# Mutating a nanobody against UPF0102 protein BN533_00655

The target was UPF0102 protein BN533_00655 from Phascolarctobacterium: MTEARQRLGKKGEDAACAYLERKGYVICRRNYRCRYGEIDIIAAKGGELSFVEVKTRRNLNFGLPRLAVTYAKQQKIRSAALFYLQQENRHQQMLSFDVIEILVEGNVARLHHLPHCF

The starting binder was a nanobody (VHH): QVQLVESGGGLVQPGGSLRLSCAASGRGFSKLDMNWVRQPPGKGLEWVSGIDADRGKTVYADSVEGRFTIIRDNDKKMVYLQMTSLKTEDTAVYYCAKDPFFKGFLVLSDSSEGQGTQVTVSS

Predicted complex (target, then binder):
């Protein structure tokens, strides 16, 4: 199960990056990790820097609730984002904390981009 | 960008035929690969057929090859799905989708899908 879940997550992150690029984002980093946490995708568009959490799952039921990013996870992402800004010497940036939710069924995926989600 | 509206669904008996239409509006339709996907009742999404922008090459899922034909008309900004020899298993909501496959996925985003059109194949 672990390998199958890892492959699903990697396909979802690849799809999210392709989506963001088609929407005009430049991908700055993928799988950024630091001592404070990790960020799946860091992308830039129009003077705004977006820190994106990707949630990927198989469709098991219709009408499943949207997966939430826990408060603890949100805080880790915010802390990692601040560290990233410091390391890249990027100050006074417009910031966005986004979720991309991907539901995969075979070779088709539904993607929902939720900008400014937290 | 391109907006998509599906139509032409309905109730048909097994062995019957139906033609679905996908009307596009906006700019850039002729440069987009186009696809049909479907969602049977209580099941997930299933890719049906695609047609590329470049040469009009068509591809079909094994389950529909020989029975369905995808057609595009760039002048009218239309994609069609001609369905023949329909089976009860073809019952589904059918969606027209823009964008190519990406690494084995056809990706539907909120801005790239229509409402769909219902096809019901029943005696």
């Amino acid at each position: 199960m672990t390998e199958a879940r890892q492959r699903l997550g990697k396909k979802g992150e690849d799809a999210a990056c392709a989506y963001l690029e088609r929407k005009g984002y430049v991908i700055c980093r993928r799988n950024y990790r630091c001592r404070y946490g990790e960020i799946d995708i860091i992308a830039a568009k129009g003077g705004e820097l977006s820190f994106v959490e990707v949630k990927t799952r198989r469709n098991l039921n219709f009408g499943l609730p949207r997966l939430a990013v826990t408060y603890a996870k949100q805080q880790k992402i915010r802390s990692a984002a601040l560290f990233y800004l410091q390391q890249e010497n990027r100050h006074q940036q417009m910031l966005s904390f986004d979720v991309i939710e991907i539901l995969v069924e075979g070779n088709v995926a539904r993607l929902h981009h939720l900008p400014h989600c937290f | 960008q391109v907006q998509l509206v599906e139509s032409g669904g309905g109730l048909v008996q097994p062995g019957g035929s139906l033609r679905l239409s996908c009307a596009a509006s906006g700019r850039g339709f002729s440069k987009l690969d186009m696809n049909w996907v479907r969602q049977p009742p209580g099941k997930g999404l299933e890719w049906v057929s695609g047609i590329d922008a470049d040469r009009g090459k068509t591809v079909y899922a094994d389950s529909v090859e020989g029975r369905f034909t995808i057609i595009r008309d760039n002048d009218k900004k239309m994609v069609y799905l001609q369905m023949t020899s329909l089976k009860t298993e073809d019952t589904a909501v059918y969606y027209c989708a823009k964008d190519p496959f990406f690494k084995g996925f056809l990706v539907l985003s909120d801005s790239s899908e229509g409402q769909g059109t219902q096809v019901t194949v029943s005696s």

Residues are numbered sequentially along each chain, without an antibody numbering scheme. All structures and changes in binding described here were predicted by computer, and none was measured.

The site on the target combined a helical face, running from K11 to K23, with a stretch of strands and loop from V104 to L111. The nanobody reached both mainly through its third hypervariable loop, CDR3. Binder L106 and L108 formed backbone hydrogen bonds along target N107, A109 and L111, much as neighboring strands pair in a sheet. On the helical side, binder F102 lay against target D14, A15 and A18, and binder K103 formed a salt bridge with D14.

A script chose the mutations. Each candidate was built on the running best and compared with it.

## The strand edge and the flanking loop residues

The first candidate carried L106W/L108R. Both leucines made the backbone hydrogen bonds just described, and L108 also rested against target V108. The modelled interface improved, and this candidate became the running best.

The backbone pairing survived, with W106 now against target V108 and R108 against target R110, despite their like charges. Binder W47 gained contact with target N107, while binder L45 left target V108 and binder K103 lost its salt bridge and packing with target D14. The broad tryptophan ring may have covered the strand better, but this comparison could not separate the two mutations.

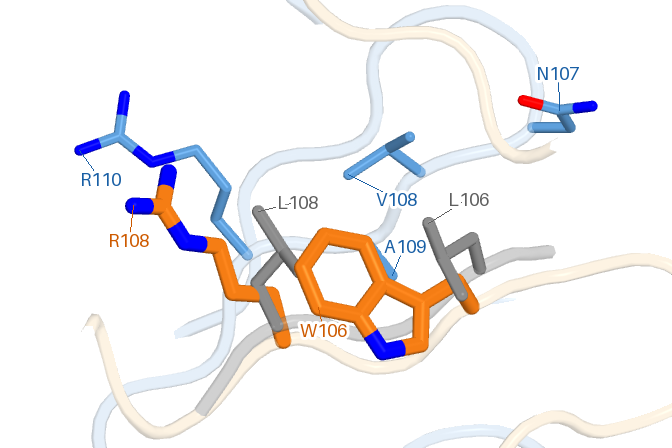
L106W/L108R beside target N107, V108, A109 and R110, with old side chains in gray, new ones in orange and target residues in blue. In every panel, a dashed line is a polar contact in that particular model; the description keeps to bonds found in a majority of the models.

Next, F105D replaced a phenylalanine that touched target K11, V104 and N107. The modelled interface deteriorated sharply, and the binder could not be placed reliably. Aspartate is short and costly to strip of water, so it was probably a poor substitute for a ring lying against valine and the hydrocarbon stem of lysine.

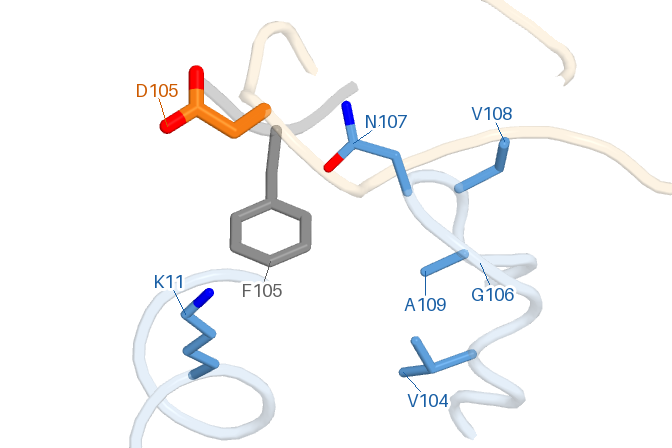
F105D among target K11, V104, G106 and N107.

P100Q/F105L changed the same phenylalanine together with a proline that leaned on target R22. This candidate was far inferior by the score and gave no dependable pose. Leucine kept position 105 hydrophobic, so the ring's size or shape may have mattered, although replacing the rigid proline could also have disturbed the loop.

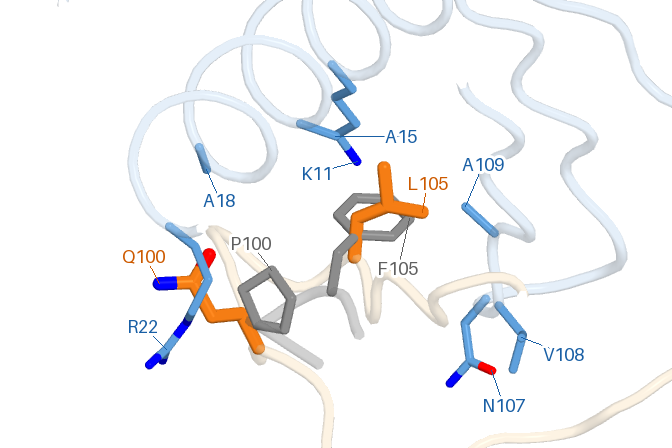
P100Q/F105L with target K11, A15, A18, R22 and N107.

In D99W/F102M, the original aspartate only grazed target R22, whereas the phenylalanine sat on target D14 and A18. A large deterioration followed, leaving the arrangement of the complex uncertain. Flexible methionine may have covered the helix less well than a flat ring, or the bulky tryptophan may have distorted the base of the loop.

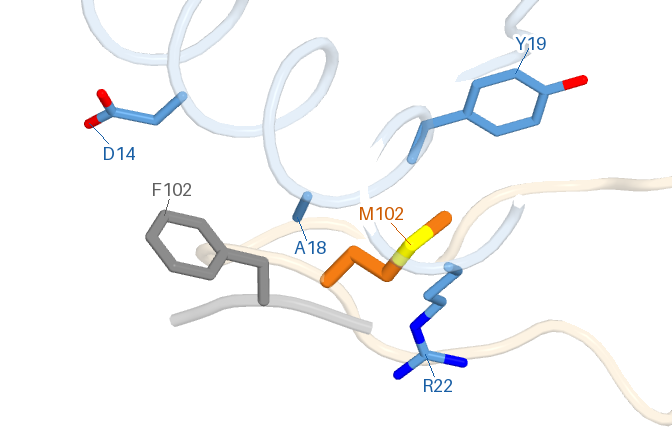
The F102M mutation near target D14, A18, Y19 and R22.

P100R/W106L replaced the proline beside target R22 and returned position 106 to leucine, removing the ring that touched target V108. By the score it fell far below the running best, and no trustworthy pose emerged. An arginine near target R22 could have been repelled, but its effect could not be separated from the loss of tryptophan.

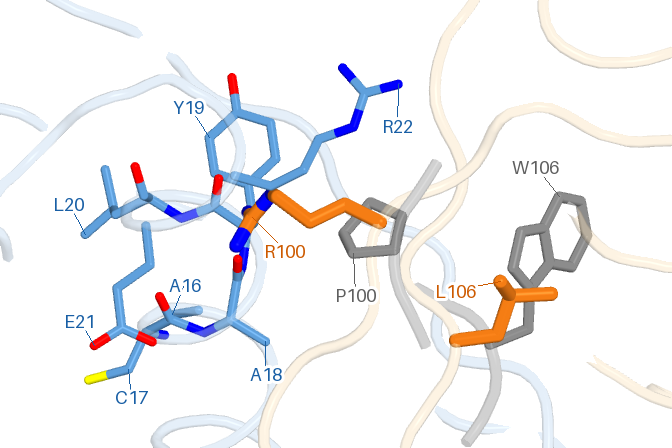
P100R/W106L laid onto the earlier design's pose, with target A18, Y19, E21 and R22.

F105H put a different ring in place of the phenylalanine contacting target K11, V104 and N107. The modelled interface deteriorated greatly, with no clear placement of the binder. Histidine is aromatic but smaller and more polar than phenylalanine. Together with the aspartate and leucine candidates, this suggested that position 105 needed a side chain both large and nonpolar.

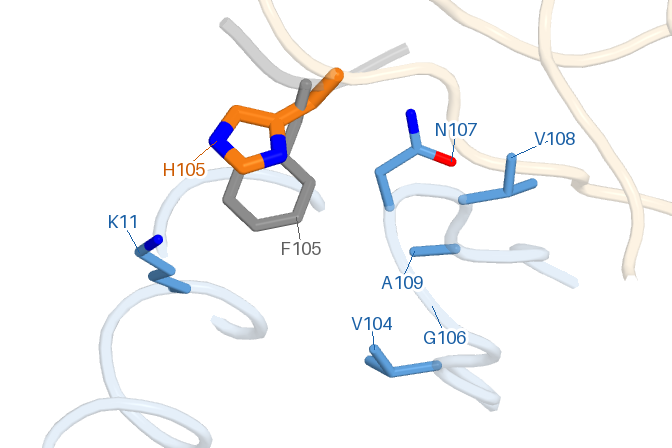
F105H beside target K11, V104 and N107.

W106N altered the residue whose backbone bonded to target N107 and A109 and whose ring met target V108. The candidate proved far inferior by the score, and its pose was unresolved. Asparagine has the same backbone groups as tryptophan, so the result implied that the side chain mattered too, perhaps by covering the valine and sheltering the hydrogen bonds from water.

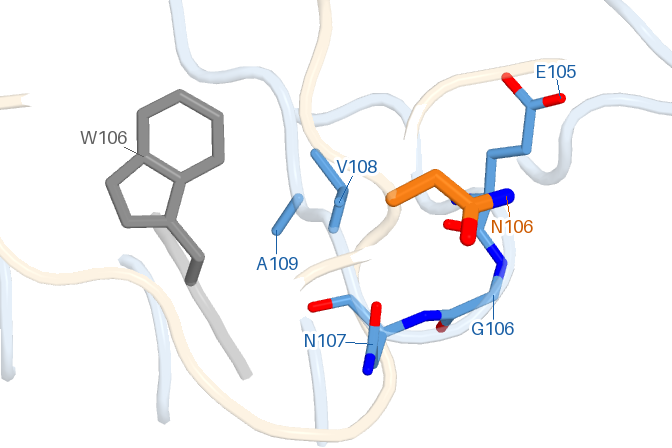
W106N superimposed on the earlier design's pose, alongside target E105 through A109.

With R108Y, the change fell on the arginine that paired with the backbone of target A109 and L111 and lay against target R110. The modelled interface deteriorated, and the new contacts could not be read with confidence. Removing a pairing of like charges was therefore not enough to help. A flexible chain may have fitted alongside target R110 more easily than a rigid ring.

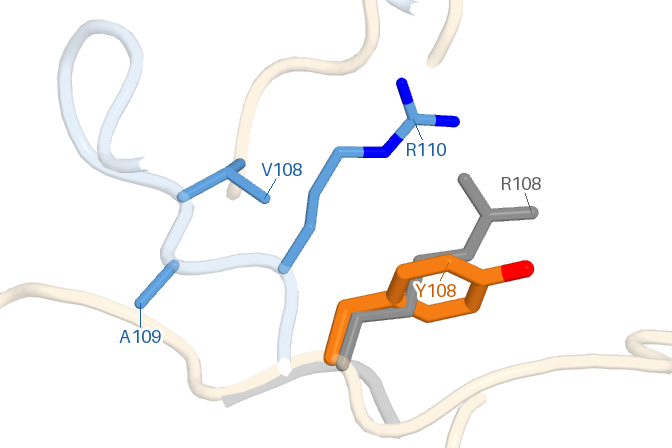
R108Y next to target V108, A109 and R110.

K98S/W106M exchanged a lysine in marginal contact with target R22 and the tryptophan covering target V108. The result was inferior by the score and lacked a reliable pose. Methionine may not have replaced the ring's broad surface, though the serine could have contributed. The running best still carried only L106W/L108R.

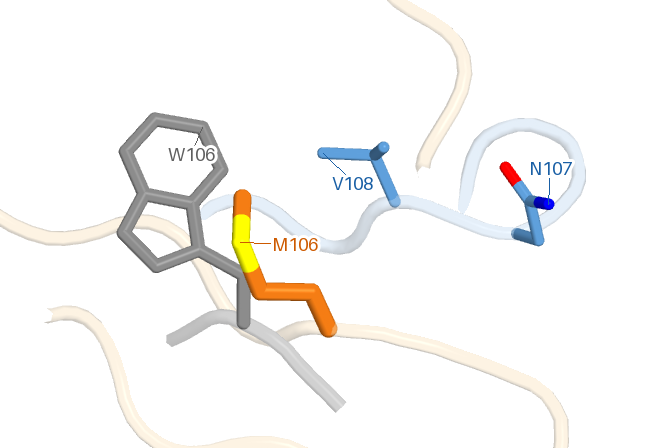
The W106M mutation with target N107 and V108.

## Between the strand and the helix

V107I lengthened a binder valine that touched both A15 on the target helix and L111 on the target strand. The modelled interface improved, and the mutation was carried forward. Isoleucine touched the same residues, so no new partner explained the gain. Its extra carbon probably filled the space more snugly while preserving the branching near the backbone that suits an extended strand.

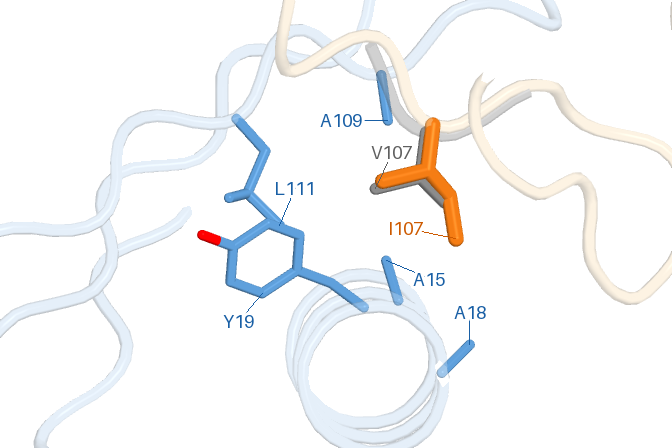
V107I amid target A15, A18, Y19, A109 and L111.

R108F/S109W replaced the arginine bonded to the backbone of target A109 and L111, along with a serine touching target Y19 and L111. This candidate was far inferior by the score, and its position on the target was uncertain. The phenylalanine echoed the earlier tyrosine at 108, although tryptophan might also have crowded the space around 109.

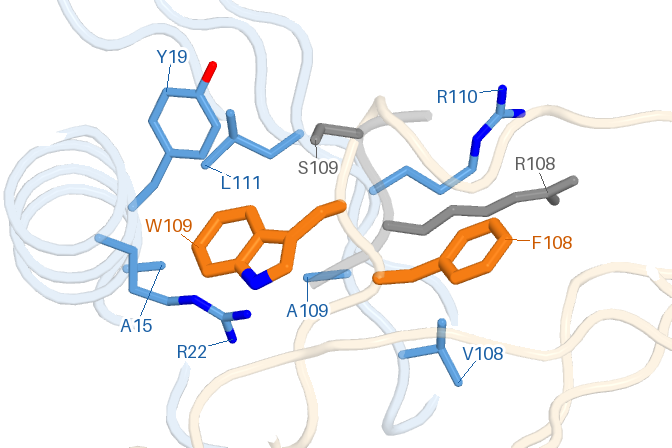
R108F/S109W with target Y19, R22, A109, R110 and L111.

A53W/I107T changed an alanine that just brushed target R22 and the isoleucine spanning target A15 and L111. The modelled interface deteriorated severely, and no pose could be trusted. Threonine would have brought a hydroxyl and less bulk to a hydrophobic spot, a plausible cost given the gain from valine to isoleucine. A clash from the new tryptophan remained possible as well.

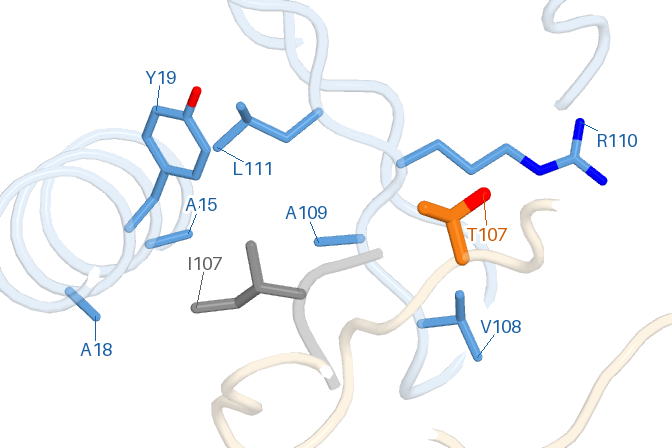
The I107T mutation laid onto the earlier design's pose, near target A15, A18, Y19 and L111.

## The helix face

P100F substituted an aromatic ring for the proline resting on target R22. The modelled interface improved greatly, and P100F joined L106W/V107I/L108R in the running best.

F100 kept the contact with target R22 and extended across A18 and Y19. Elsewhere, binder F102 gained contact with target A15 as binder I107 lost it. A salt bridge formed between binder D110 and target K23, while one between binder D54 and target R22 disappeared. A small alanine flanked by larger side chains can leave a shallow hollow on a helix, which the nonpolar ring probably filled. Glutamine and arginine, each tried here with a second mutation, would have suited such a surface less well. Proline itself was evidently dispensable.

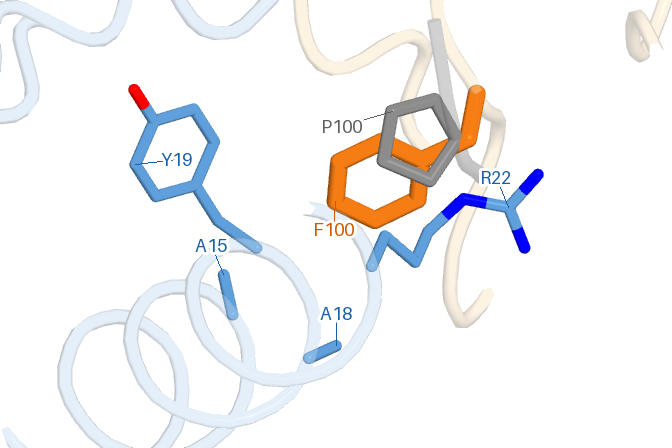
P100F against target A15, A18, Y19 and R22.

## Along target N107 to R110

W106Y exchanged one aromatic residue for another where the binder met target V108 and the backbone of target N107 and A109. The candidate was inferior by the score. Tyrosine retained those contacts, but the salt bridge from binder D110 to target K23 was lost. The local contacts did not explain the decline, though a preference for tryptophan's larger surface would fit every substitution tried at 106.

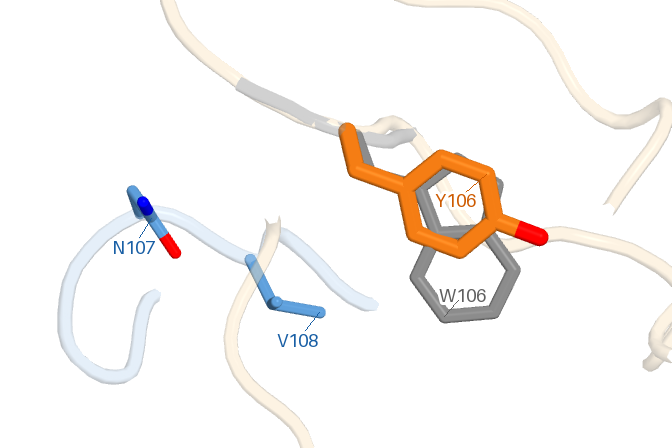
W106Y beside target N107 and V108.

G104D/R108K replaced a glycine that scarcely reached target N107 and the arginine lying along target A109, R110 and L111. Relative to the running best, the modelled interface deteriorated.

D104 remained at the fringe, and K108 kept the backbone bonds and packing, with its positive charge near target R110. Binder F105 lost target V104, and both it and binder I107 gained contact with target A15. Glycine permits backbone angles that other residues resist, so its loss may have shifted the loop, but neither mutation was tested alone.

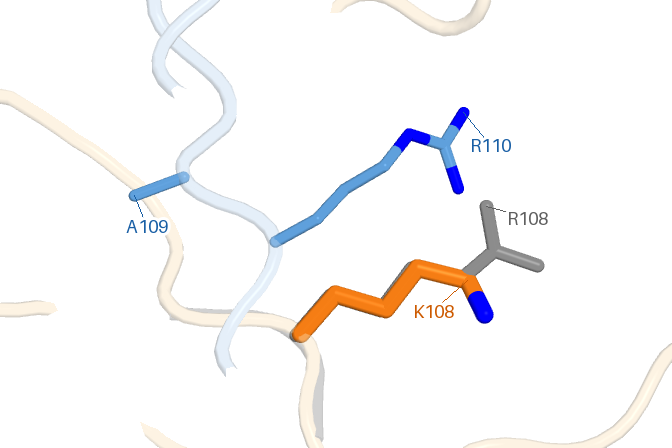
The R108K mutation next to target A109 and R110.

## Around target Y19, R22 and K23

D33Y changed an aspartate outside CDR3 that formed a salt bridge with target R22. By the score the candidate was far inferior, and it yielded no credible pose. Tyrosine could not supply the negative charge that had complemented the arginine, which was a likely cause.

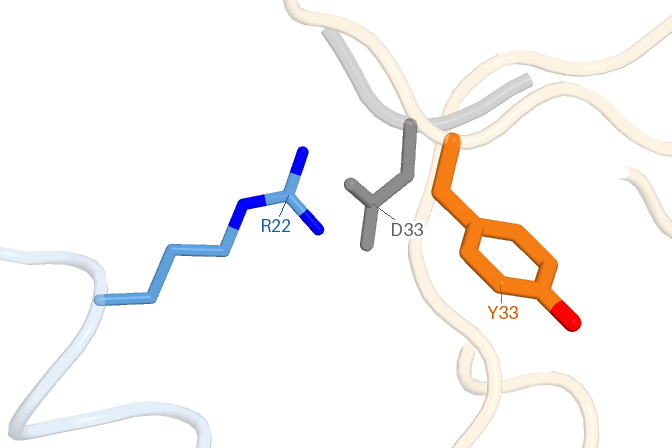
D33Y with target R22.

D33W placed tryptophan at the same position, in place of the aspartate paired with target R22. Here too the modelled interface deteriorated sharply. W33 made no consistent contact with the target, binder S109 lost target L111, and binder D110 lost its salt bridge with target K23. Both results pointed to a need for a compact acid at 33, although these large rings left the loss of charge and the added bulk entangled.

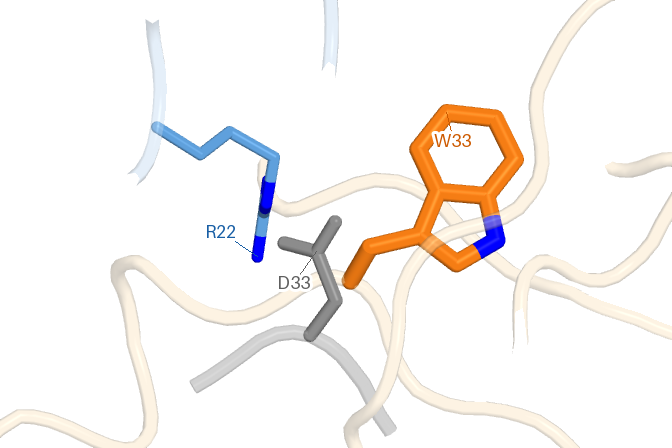
D33W with target R22.

S109Y enlarged the serine that touched target Y19 and L111. The modelled interface was essentially unchanged by the score, so the running best kept its serine. Tyrosine met the same target residues, while the salt bridge between binder D110 and target K23 disappeared. There seemed to be room for a ring, but any extra packing may have been offset by that loss.

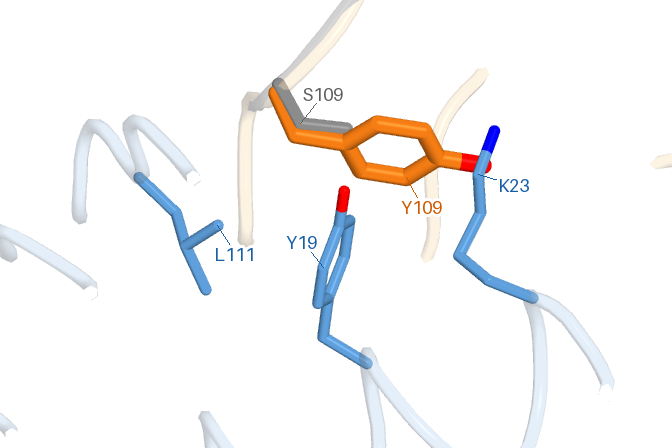
S109Y near target Y19, K23 and L111.

## What this target wants from a binder

The best design overall carried P100F/L106W/V107I/L108R: QVQLVESGGGLVQPGGSLRLSCAASGRGFSKLDMNWVRQPPGKGLEWVSGIDADRGKTVYADSVEGRFTIIRDNDKKMVYLQMTSLKTEDTAVYYCAKDFFFKGFWIRSDSSEGQGTQVTVSS

It was far superior to the starting nanobody by the score, and its interface was predicted with confidence.

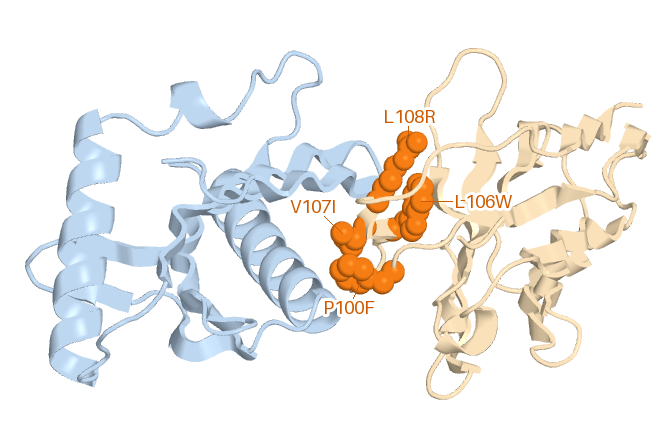
The whole final complex, with the target in pale blue, the binder in pale orange and side chains that differ from the start as orange spheres.

The predictions favored a binder that paired with the target's strand edge while covering the neighboring helix with nonpolar side chains. Binder positions 106 and 108 supplied the backbone hydrogen bonds to target N107, A109 and L111. Tryptophan was preferred at 106, over target V108, and isoleucine at 107, against target L111. Arginine was retained at 108 despite lying beside target R110, and was superior to tyrosine in a direct comparison.

On the helix, the favored design placed F100 across target A18, Y19 and R22, with F102 over target D14, A15 and A18, although position 102 was never changed alone. Binder F105 provided a large nonpolar ring against target V104 and N107. Salt bridges bordered this packing, joining binder D33 to target R22, binder D110 to target K23 and, once again in the final model, binder K103 to target D14. Of those binder residues, only D33 was tested by mutation.

The predictions disfavored smaller polar residues at binder positions 105 and 106, tyrosine at 106 or 108, and bulky rings in place of D33. Polar residues at 100 or 107 and the replacement of G104 also looked unfavorable, on the weaker evidence of paired mutations. Added bulk was favored where it appeared to cover more of the target's nonpolar surface while leaving the backbone pairing and the acid opposite target R22 in place.